# Designing a minibinder against a nuclear transport factor 2 family protein

The surface this binder covers is built from strands, loops and a helical patch, with hydrophobic side chains lying among serines and positively charged residues. It belongs to a nuclear transport factor 2 family protein from Micrococcales.

Target sequence: MLDSDLIARVAALEAKEEVRATIAHYNTIADEMKALDHLMDMFTDDAVVYSSSGKLAGRVAIEKFFRRAFDGGTEFNQHYVTNQVVDILPNGFARHRAYFVALQGSQGESKIILGQYDDRLVRTNQGWKFSSKVHAILGVTTPEAGWAHGFAETSPE

Starting binder, 86 residues: MIKIEKDDDIIYATVEDDDEDEDEEDKIGGVGIRKLSDNELLLRLLNFNLNQIAEVRVRLEDDEWKIVEYNGPDLSGLKLQIPAKL

Folding the sequences together gives this model.
């Protein structure tokens, strides 16, 4: 007979893997910048997204934000997520924290975005959905400038 | 106008546009926030294409947030509203 504690620990690991897969799926859809309806299905009706431009409460605000992003002229968009920490919480909730690096290209110009995720998710009969999502942009640079000098420039003299 | 706000433990910025769309490369469309300490924030001002326009360091002094360092073009109309307690 399996130890009931062991069964619970395996279920928690499986839930963590499901959350990580949800984040990967989110980034795949968002990076393709085409399937807005599929992306919106990943959010609860009352979800909140904290973006660099403000708090986006509810599906209408969130959809408007992503539509503007999808229509913004970015030709290459890929997010790489690392250092993931997933906490399974009571009552079907989870917290996901991670670093991300986004590579974006448009009109021959390349951009590197450094940031962090701090997400809350709820398990539904359709899988995990975001109840809140934080898009914390820590810095934006280019391959030419790099990040060795930080993301700010002082004007000497 | 840039307002720094807080929901629970989430610090975020709201950018209120002037509804002028000319020269959007020089207009602030977002803010990257880095908390350096309980009394100090680094704000990266971004245009609508996420290119950095300026960097502003603010420090809490006598219950008032003050700009202590600025790197970027002169944004004389820049207004920051930060609650004394974050």
């Amino acid at each position: 007979m399996l130890d009931s504690d062991l069964i619970a620990r395996v279920a928690a690991l499986e839930a963590k893997e499901e959350v990580r897969a949800t984040i990967a799926h989110y980034n795949t859809i968002a990076d393709e910048m085409k399937a807005l309806d599929h992306l919106m299905d990943m959010f609860t009706d009352d979800a909140v997204v904290y973006s660099s431009s403000g708090k986006l409460a509810g599906r209408v605000a969130i959809e408007k934000f992503f539509r503007r992003a999808f229509d913004g002229g970015t030709e290459f968009n890929q997010h790489y997520v690392t250092n993931q920490v997933v906490d399974i919480l009571p009552n079907g909730f989870a917290r996901h924290r991670a670093y991300f690096v986004a590579l974006q290209g448009s009109q021959g110009e390349s951009k590197i975005i450094l940031g962090q995720y701090d997400d809350r998710l709820v398990r539904t009969n359709q899988g995990w959905k975001f109840s809140s999502k934080v898009h914390a942009i820590l810095g934006v640079t280019t391959p030419e400038a790099g990040w060795a000098h930080g993301f700010a420039e002082t004007s000497p003299e | 106008m840039i307002k720094i706000e807080k929901d629970d433990d989430i610090i975020y910025a709201t950018v209120e546009d002037d509804d002028e769309d000319e020269d959007e490369e020089d207009k602030i469309g977002g803010v990257g926030i880095r908390k350096l300490s309980d009394n100090e924030l680094l704000l990266r001002l971004l245009n609508f294409n996420l290119n950095q326009i300026a960097e502003v360091r603010v420090r809490l002094e006598d219950d008032e947030w003050k700009i202590v360092e600025y790197n970027g073009p002169d944004l004389s109309g820049l207004k920051l509203q930060i609650p004394a307690k974050l």

At the start, binder Asp7, Ile10 and Tyr12 gather around target Tyr50, while binder Ala13 and Val31 form backbone hydrogen bonds with target Gly54 and Ser52, respectively. Binder Leu46 and Leu50 rest against target Ile137.

All structures and outcomes here are computed predictions, unverified by measurement. Each design mutates the best binder so far, called the parent.

## Arg34→Val

Problem: Should Arg34→Val be avoided?

Solution: No, it boosts predicted binding. Arginine, in binder strand 3, has no lasting contact with the target, whereas valine packs against target Leu138. This hydrophobic pairing probably explains the gain, which comes even though binder Phe48 loses contact with target Arg68. Val34 is carried forward.

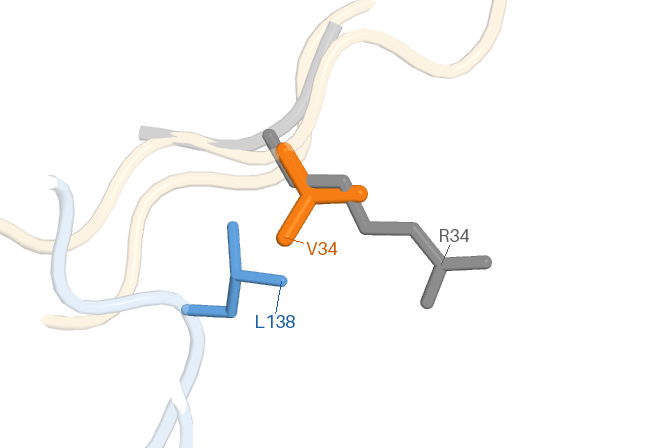
Arg34→Val, with the old side chain in gray, the new one in orange and target Leu138 in blue. Each close-up shows one of several predicted models, with close polar atoms joined by dashes; the text goes by what most predictions agree on, which may be fewer bonds.

## Gln52→Met

Problem: What is the predicted effect of Gln52→Met on binding?

Solution: Neutral. Glutamine in this binder loop only grazes target Val140, and methionine settles against target Ala152. An alanine offers little surface to bury, perhaps too little to matter. The parent stays.

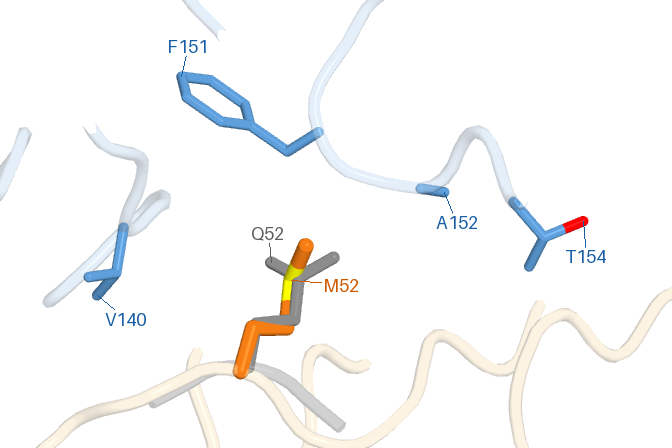
Gln52→Met with target Val140, Phe151, Ala152 and Thr154.

## Leu50→Glu

Problem: Does Leu50→Glu disrupt association with the target?

Solution: No, modelled association is essentially unaffected. The loop leucine lies against target Ile137, while glutamate merely brushes it and neighbors such as Lys111, forming no salt bridge. The leucine's packing seems dispensable in this parent, which is retained.

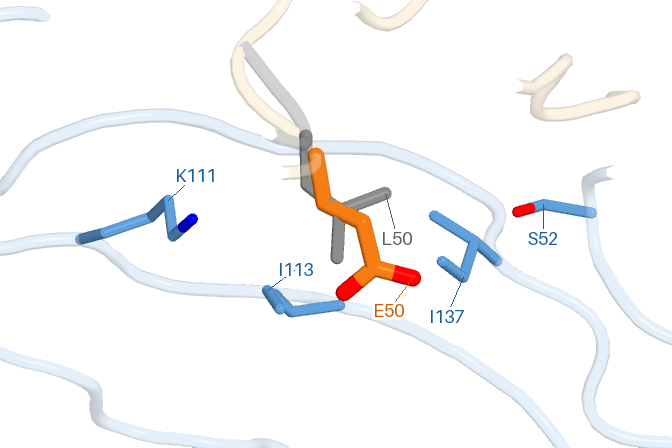
Leu50→Glu with target Ser52, Lys111, Ile113 and Ile137.

## Arg44→Glu/Leu50→His

Problem: Which direction does binding move with Arg44→Glu/Leu50→His?

Solution: Downward, in the prediction, so the parent stays. Arg44, in binder strand 4, hydrogen-bonds to the backbone of target Leu138 and leans on target Phe151. Glutamate is shorter, cannot donate that bond and keeps only faint contact. Binder His50 packs against target Ile113 and Ile137, and binder Val15 gains contact with target Ser53. Losing arginine is the likelier cause, although neither mutation is tested alone.

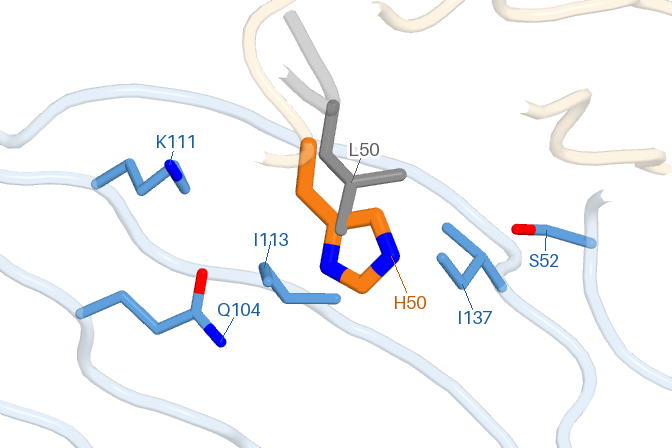
Leu50→His with target Ser52, Gln104, Lys111, Ile113 and Ile137.

## Leu50→Gln

Problem: Is the Leu50→Gln design a better binder than the parent?

Solution: No, they are predicted to be on par. Like glutamate, glutamine trades packing against target Ile137 for glancing contacts. With both a charged and an uncharged polar replacement tolerated, this loop position appears permissive. Leu50 remains.

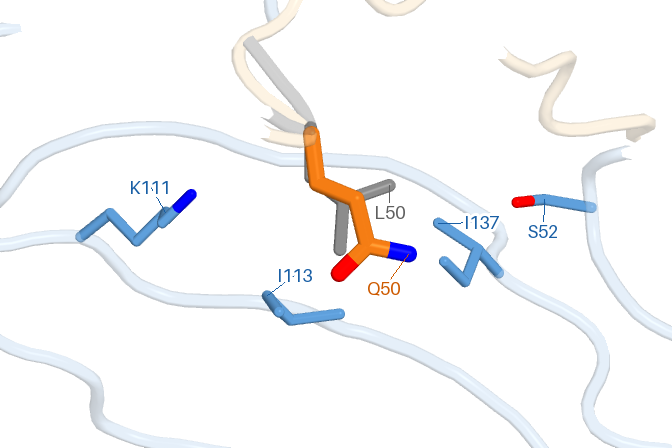
Leu50→Gln with target Ser52, Lys111, Ile113 and Ile137.

## Ala13→Ile/Thr14→His

Problem: Does binding survive Ala13→Ile/Thr14→His intact?

Solution: No, predicted binding weakens greatly, and the pair is dropped. In the parent's strand 2, Ala13 shares a backbone hydrogen bond with target Gly54, and Thr14 skims target Ser53 and Gly54. The mutant cannot be placed reliably, so its contacts are unknown. Larger side chains may prevent the close approach that backbone pairing needs, but this design cannot separate their effects.

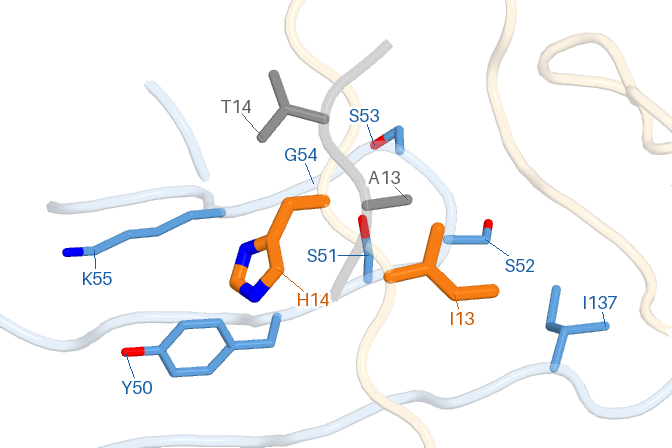
Ala13→Ile/Thr14→His with target Tyr50 through Lys55 and Ile137.

## Ile10→Met

Problem: Should Ile10→Met be avoided?

Solution: Yes, computed binding drops. Isoleucine, in binder strand 2, sits against target Tyr50 and Val134. Methionine keeps both and reaches target Asp118. Elsewhere, binder Val34 and Leu42 gain contact with target Phe151 and Gly150, respectively, while binder Asp7 stops packing against target Lys55.

The contacts do not clearly explain the drop. Isoleucine's stiffer, β-branched side chain may suit the strand better, and a charged aspartate is a poor partner for methionine. Ile10 stays.

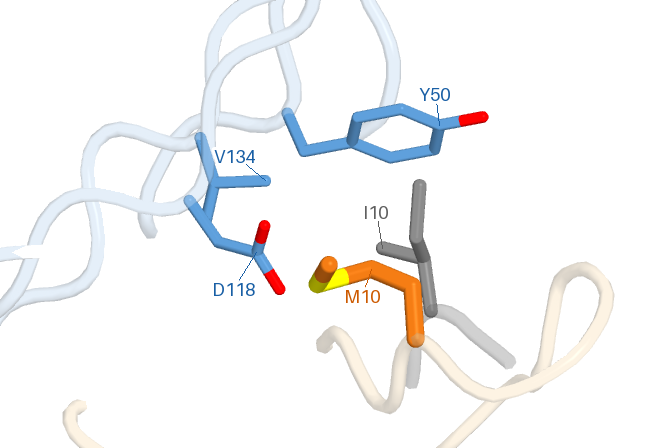
Ile10→Met with target Tyr50, Asp118 and Val134.

## Glu25→Arg

Problem: What is the expected effect of Glu25→Arg on binding?

Solution: Neutral. Neither side chain engages the target consistently from this binder loop, which probably explains why reversing the charge matters so little. The parent is unchanged.

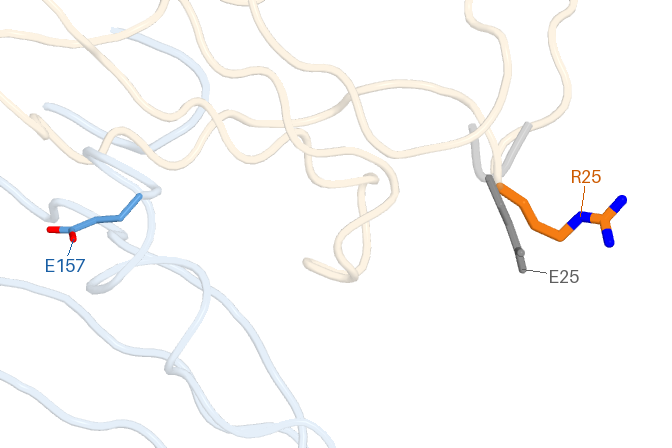
Glu25→Arg with target Glu157.

## Gly29→Glu/Glu55→Val

Problem: Does Gly29→Glu/Glu55→Val disrupt association with the target?

Solution: No, it is predicted to promote association. In binder strand 3, Gly29 hardly reaches target Ser53, whereas glutamate forms a salt bridge with target Arg68. In binder strand 5, Glu55 has no stable target partner, whereas valine meets target Thr154, whose methyl group suits a nonpolar neighbor.

The wider interface shifts too. Binder Leu42 gains contact with target Ala152, and binder Arg44 adds packing against target Gly139 and a hydrogen bond to the backbone of target Phe151. Binder Ala13 and Val15 lose their backbone bonds to target Gly54 and Ser53, and binder Leu46 leaves target Ile137. Either mutation or both could supply the gain, and both are carried forward.

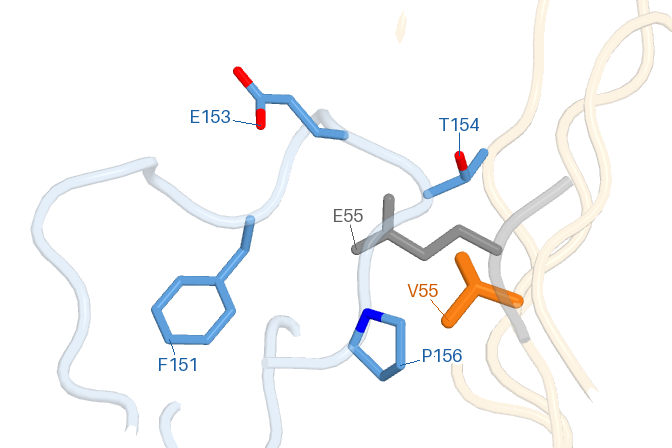
Glu55→Val with target Phe151, Glu153, Thr154 and Pro156.

## Asp7→Glu/Leu50→Gly

Problem: Which direction does binding move with Asp7→Glu/Leu50→Gly?

Solution: Downward, as modelled, so neither is kept. In binder strand 1, glutamate preserves aspartate's hydrogen bond to target Tyr50 and salt bridge with target Lys55, but no longer packs against the tyrosine. Glycine gives up the leucine's packing against target Ile113 and Ile137, and binder Phe48 loses target Arg68 and Ala69.

Since polar replacements for binder Leu50 are tolerated in an earlier parent, its lost packing alone is an unconvincing explanation. Glycine may loosen the loop, or the longer acid may fit less well.

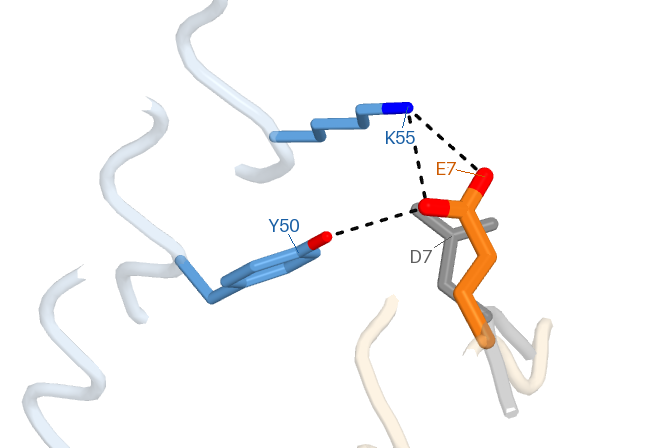
Asp7→Glu with target Tyr50 and Lys55.

## Val34→Trp

Problem: Does the Val34→Trp design bind better than the parent?

Solution: No, their computed binding is comparable. Tryptophan keeps valine's contact with target Leu138 and extends to target Phe151. Covering Leu138 with a hydrophobic group may be what counts at this strand position, with extra bulk adding little. Val34 stays.

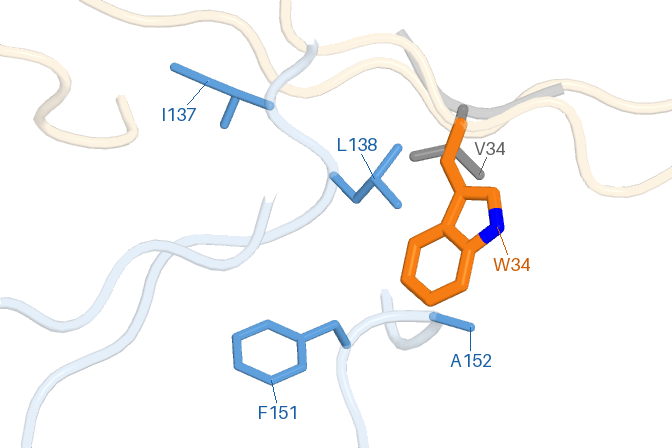
Val34→Trp with target Ile137, Leu138, Phe151 and Ala152.

## Ala13→Leu

Problem: Does binding survive Ala13→Leu intact?

Solution: No, predicted binding falls sharply, so Ala13 stays. Alanine lightly touches target Ser52, Ser53 and Gly54, and leucine makes similarly faint contact with target Ser51 and Gly54. The losses lie elsewhere: binder Arg44 and Val55 stop packing against target Gly139 and Thr154, and binder Arg57 loses a hydrogen bond to the backbone of target Ala152. Binder Leu46 does gain contact with target Val140.

Such scattered changes suggest that bulk here shifts the binder's shape or seating, which would also fit Ala13→Ile/Thr14→His.

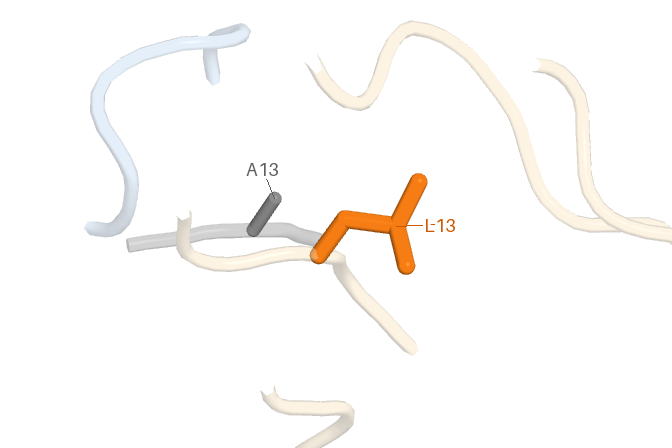
Ala13→Leu, with no target residue near enough to be drawn.

## Gly32→Ala

Problem: Should Gly32→Ala be avoided?

Solution: No, it strengthens modelled binding. Glycine, in binder strand 3, only skims target Ser52 and Ile137, while alanine's methyl group packs against Ile137. It plausibly fills a small hydrophobic gap, and may also steady the strand by limiting backbone flexibility. Ala32 is carried forward.

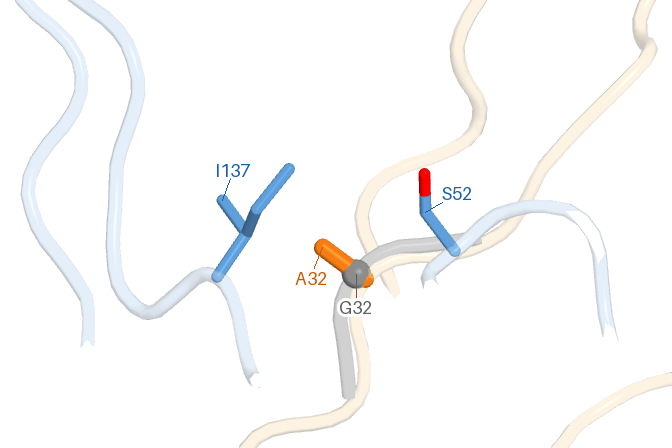
Gly32→Ala with target Ser52 and Ile137.

## Asn49→Ala/Asn71→Asp

Problem: What is the predicted effect of Asn49→Ala/Asn71→Asp on binding?

Solution: Neutral. Binder loop residue 49 hydrogen-bonds to target Lys111 through its own backbone, which alanine retains. In binder strand 6, aspartate is close to asparagine in shape and likewise rests against target Thr154. The parent stays.

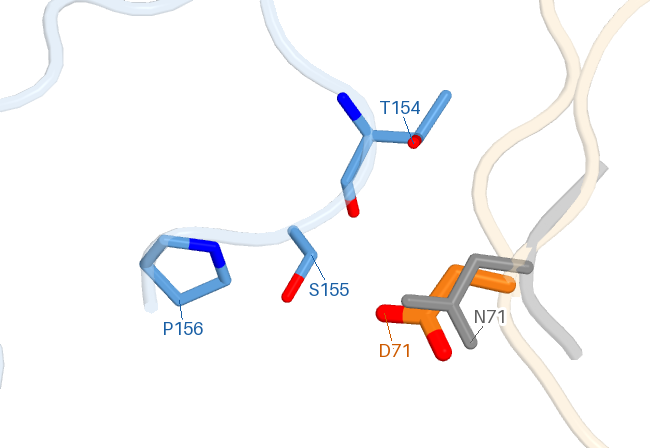
Asn71→Asp with target Thr154, Ser155 and Pro156.

## Asn49→Ala

Problem: Does Asn49→Ala alone disrupt association?

Solution: No, computed association is about the same. The backbone bond to target Lys111 persists, suggesting that the asparagine side chain contributes little and that the preceding pair hides no opposing effects. The mutation is not kept.

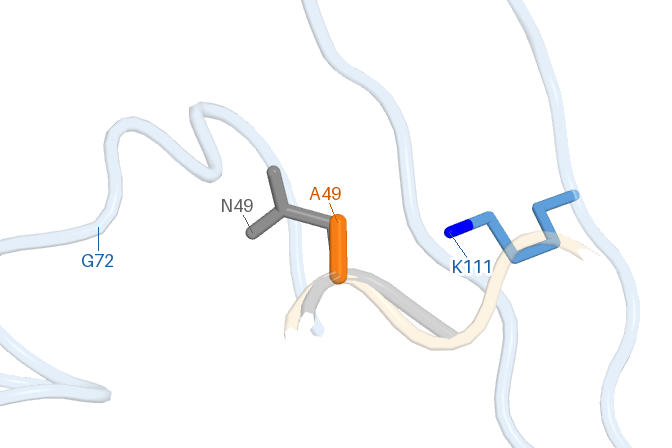
Asn49→Ala with target Gly72 and Lys111.

## What this target wants from a binder

The best design carries Gly29→Glu/Gly32→Ala/Arg34→Val/Glu55→Val. It is predicted to bind far better than the starting binder, and its interface is modelled with confidence.

Final sequence: MIKIEKDDDIIYATVEDDDEDEDEEDKIEGVAIVKLSDNELLLRLLNFNLNQIAVVRVRLEDDEWKIVEYNGPDLSGLKLQIPAKL

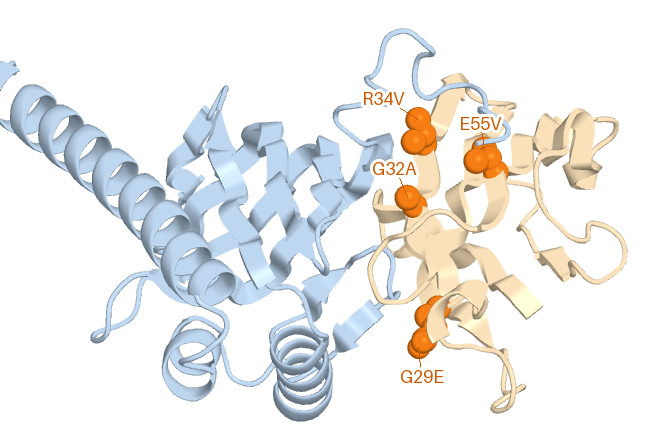
The final complex, with the target in pale blue, the binder in pale orange and side chains that differ from the start as orange spheres.

The predictions favor nonpolar side chains on binder strand 3: alanine at 32 against target Ile137, and valine at 34 against target Leu138, where tryptophan offers no advantage. They also favor, as a pair, glutamate at binder position 29 facing target Arg68 and valine at 55 facing target Thr154.

Among the original binder residues, they favor keeping Asp7 beside target Tyr50 and Lys55, branched Ile10 against target Tyr50 and Val134, and Arg44 donating hydrogen bonds to the target backbone at Leu138 and Phe151. The evidence for Asp7 and Arg44 comes only from paired mutations. The binder's aromatic Tyr12 and Phe48 also sit in the final interface, against target Tyr50 and Phe65 respectively, but neither is tested by mutation.

The predictions argue most strongly against bulk at binder position 13, and also against methionine at 10 and the pairs Arg44→Glu/Leu50→His and Asp7→Glu/Leu50→Gly. Binder positions 25, 49, 52 and 71 tolerate the replacements tried, and position 50 accepts glutamate or glutamine, but none of these improves predicted binding.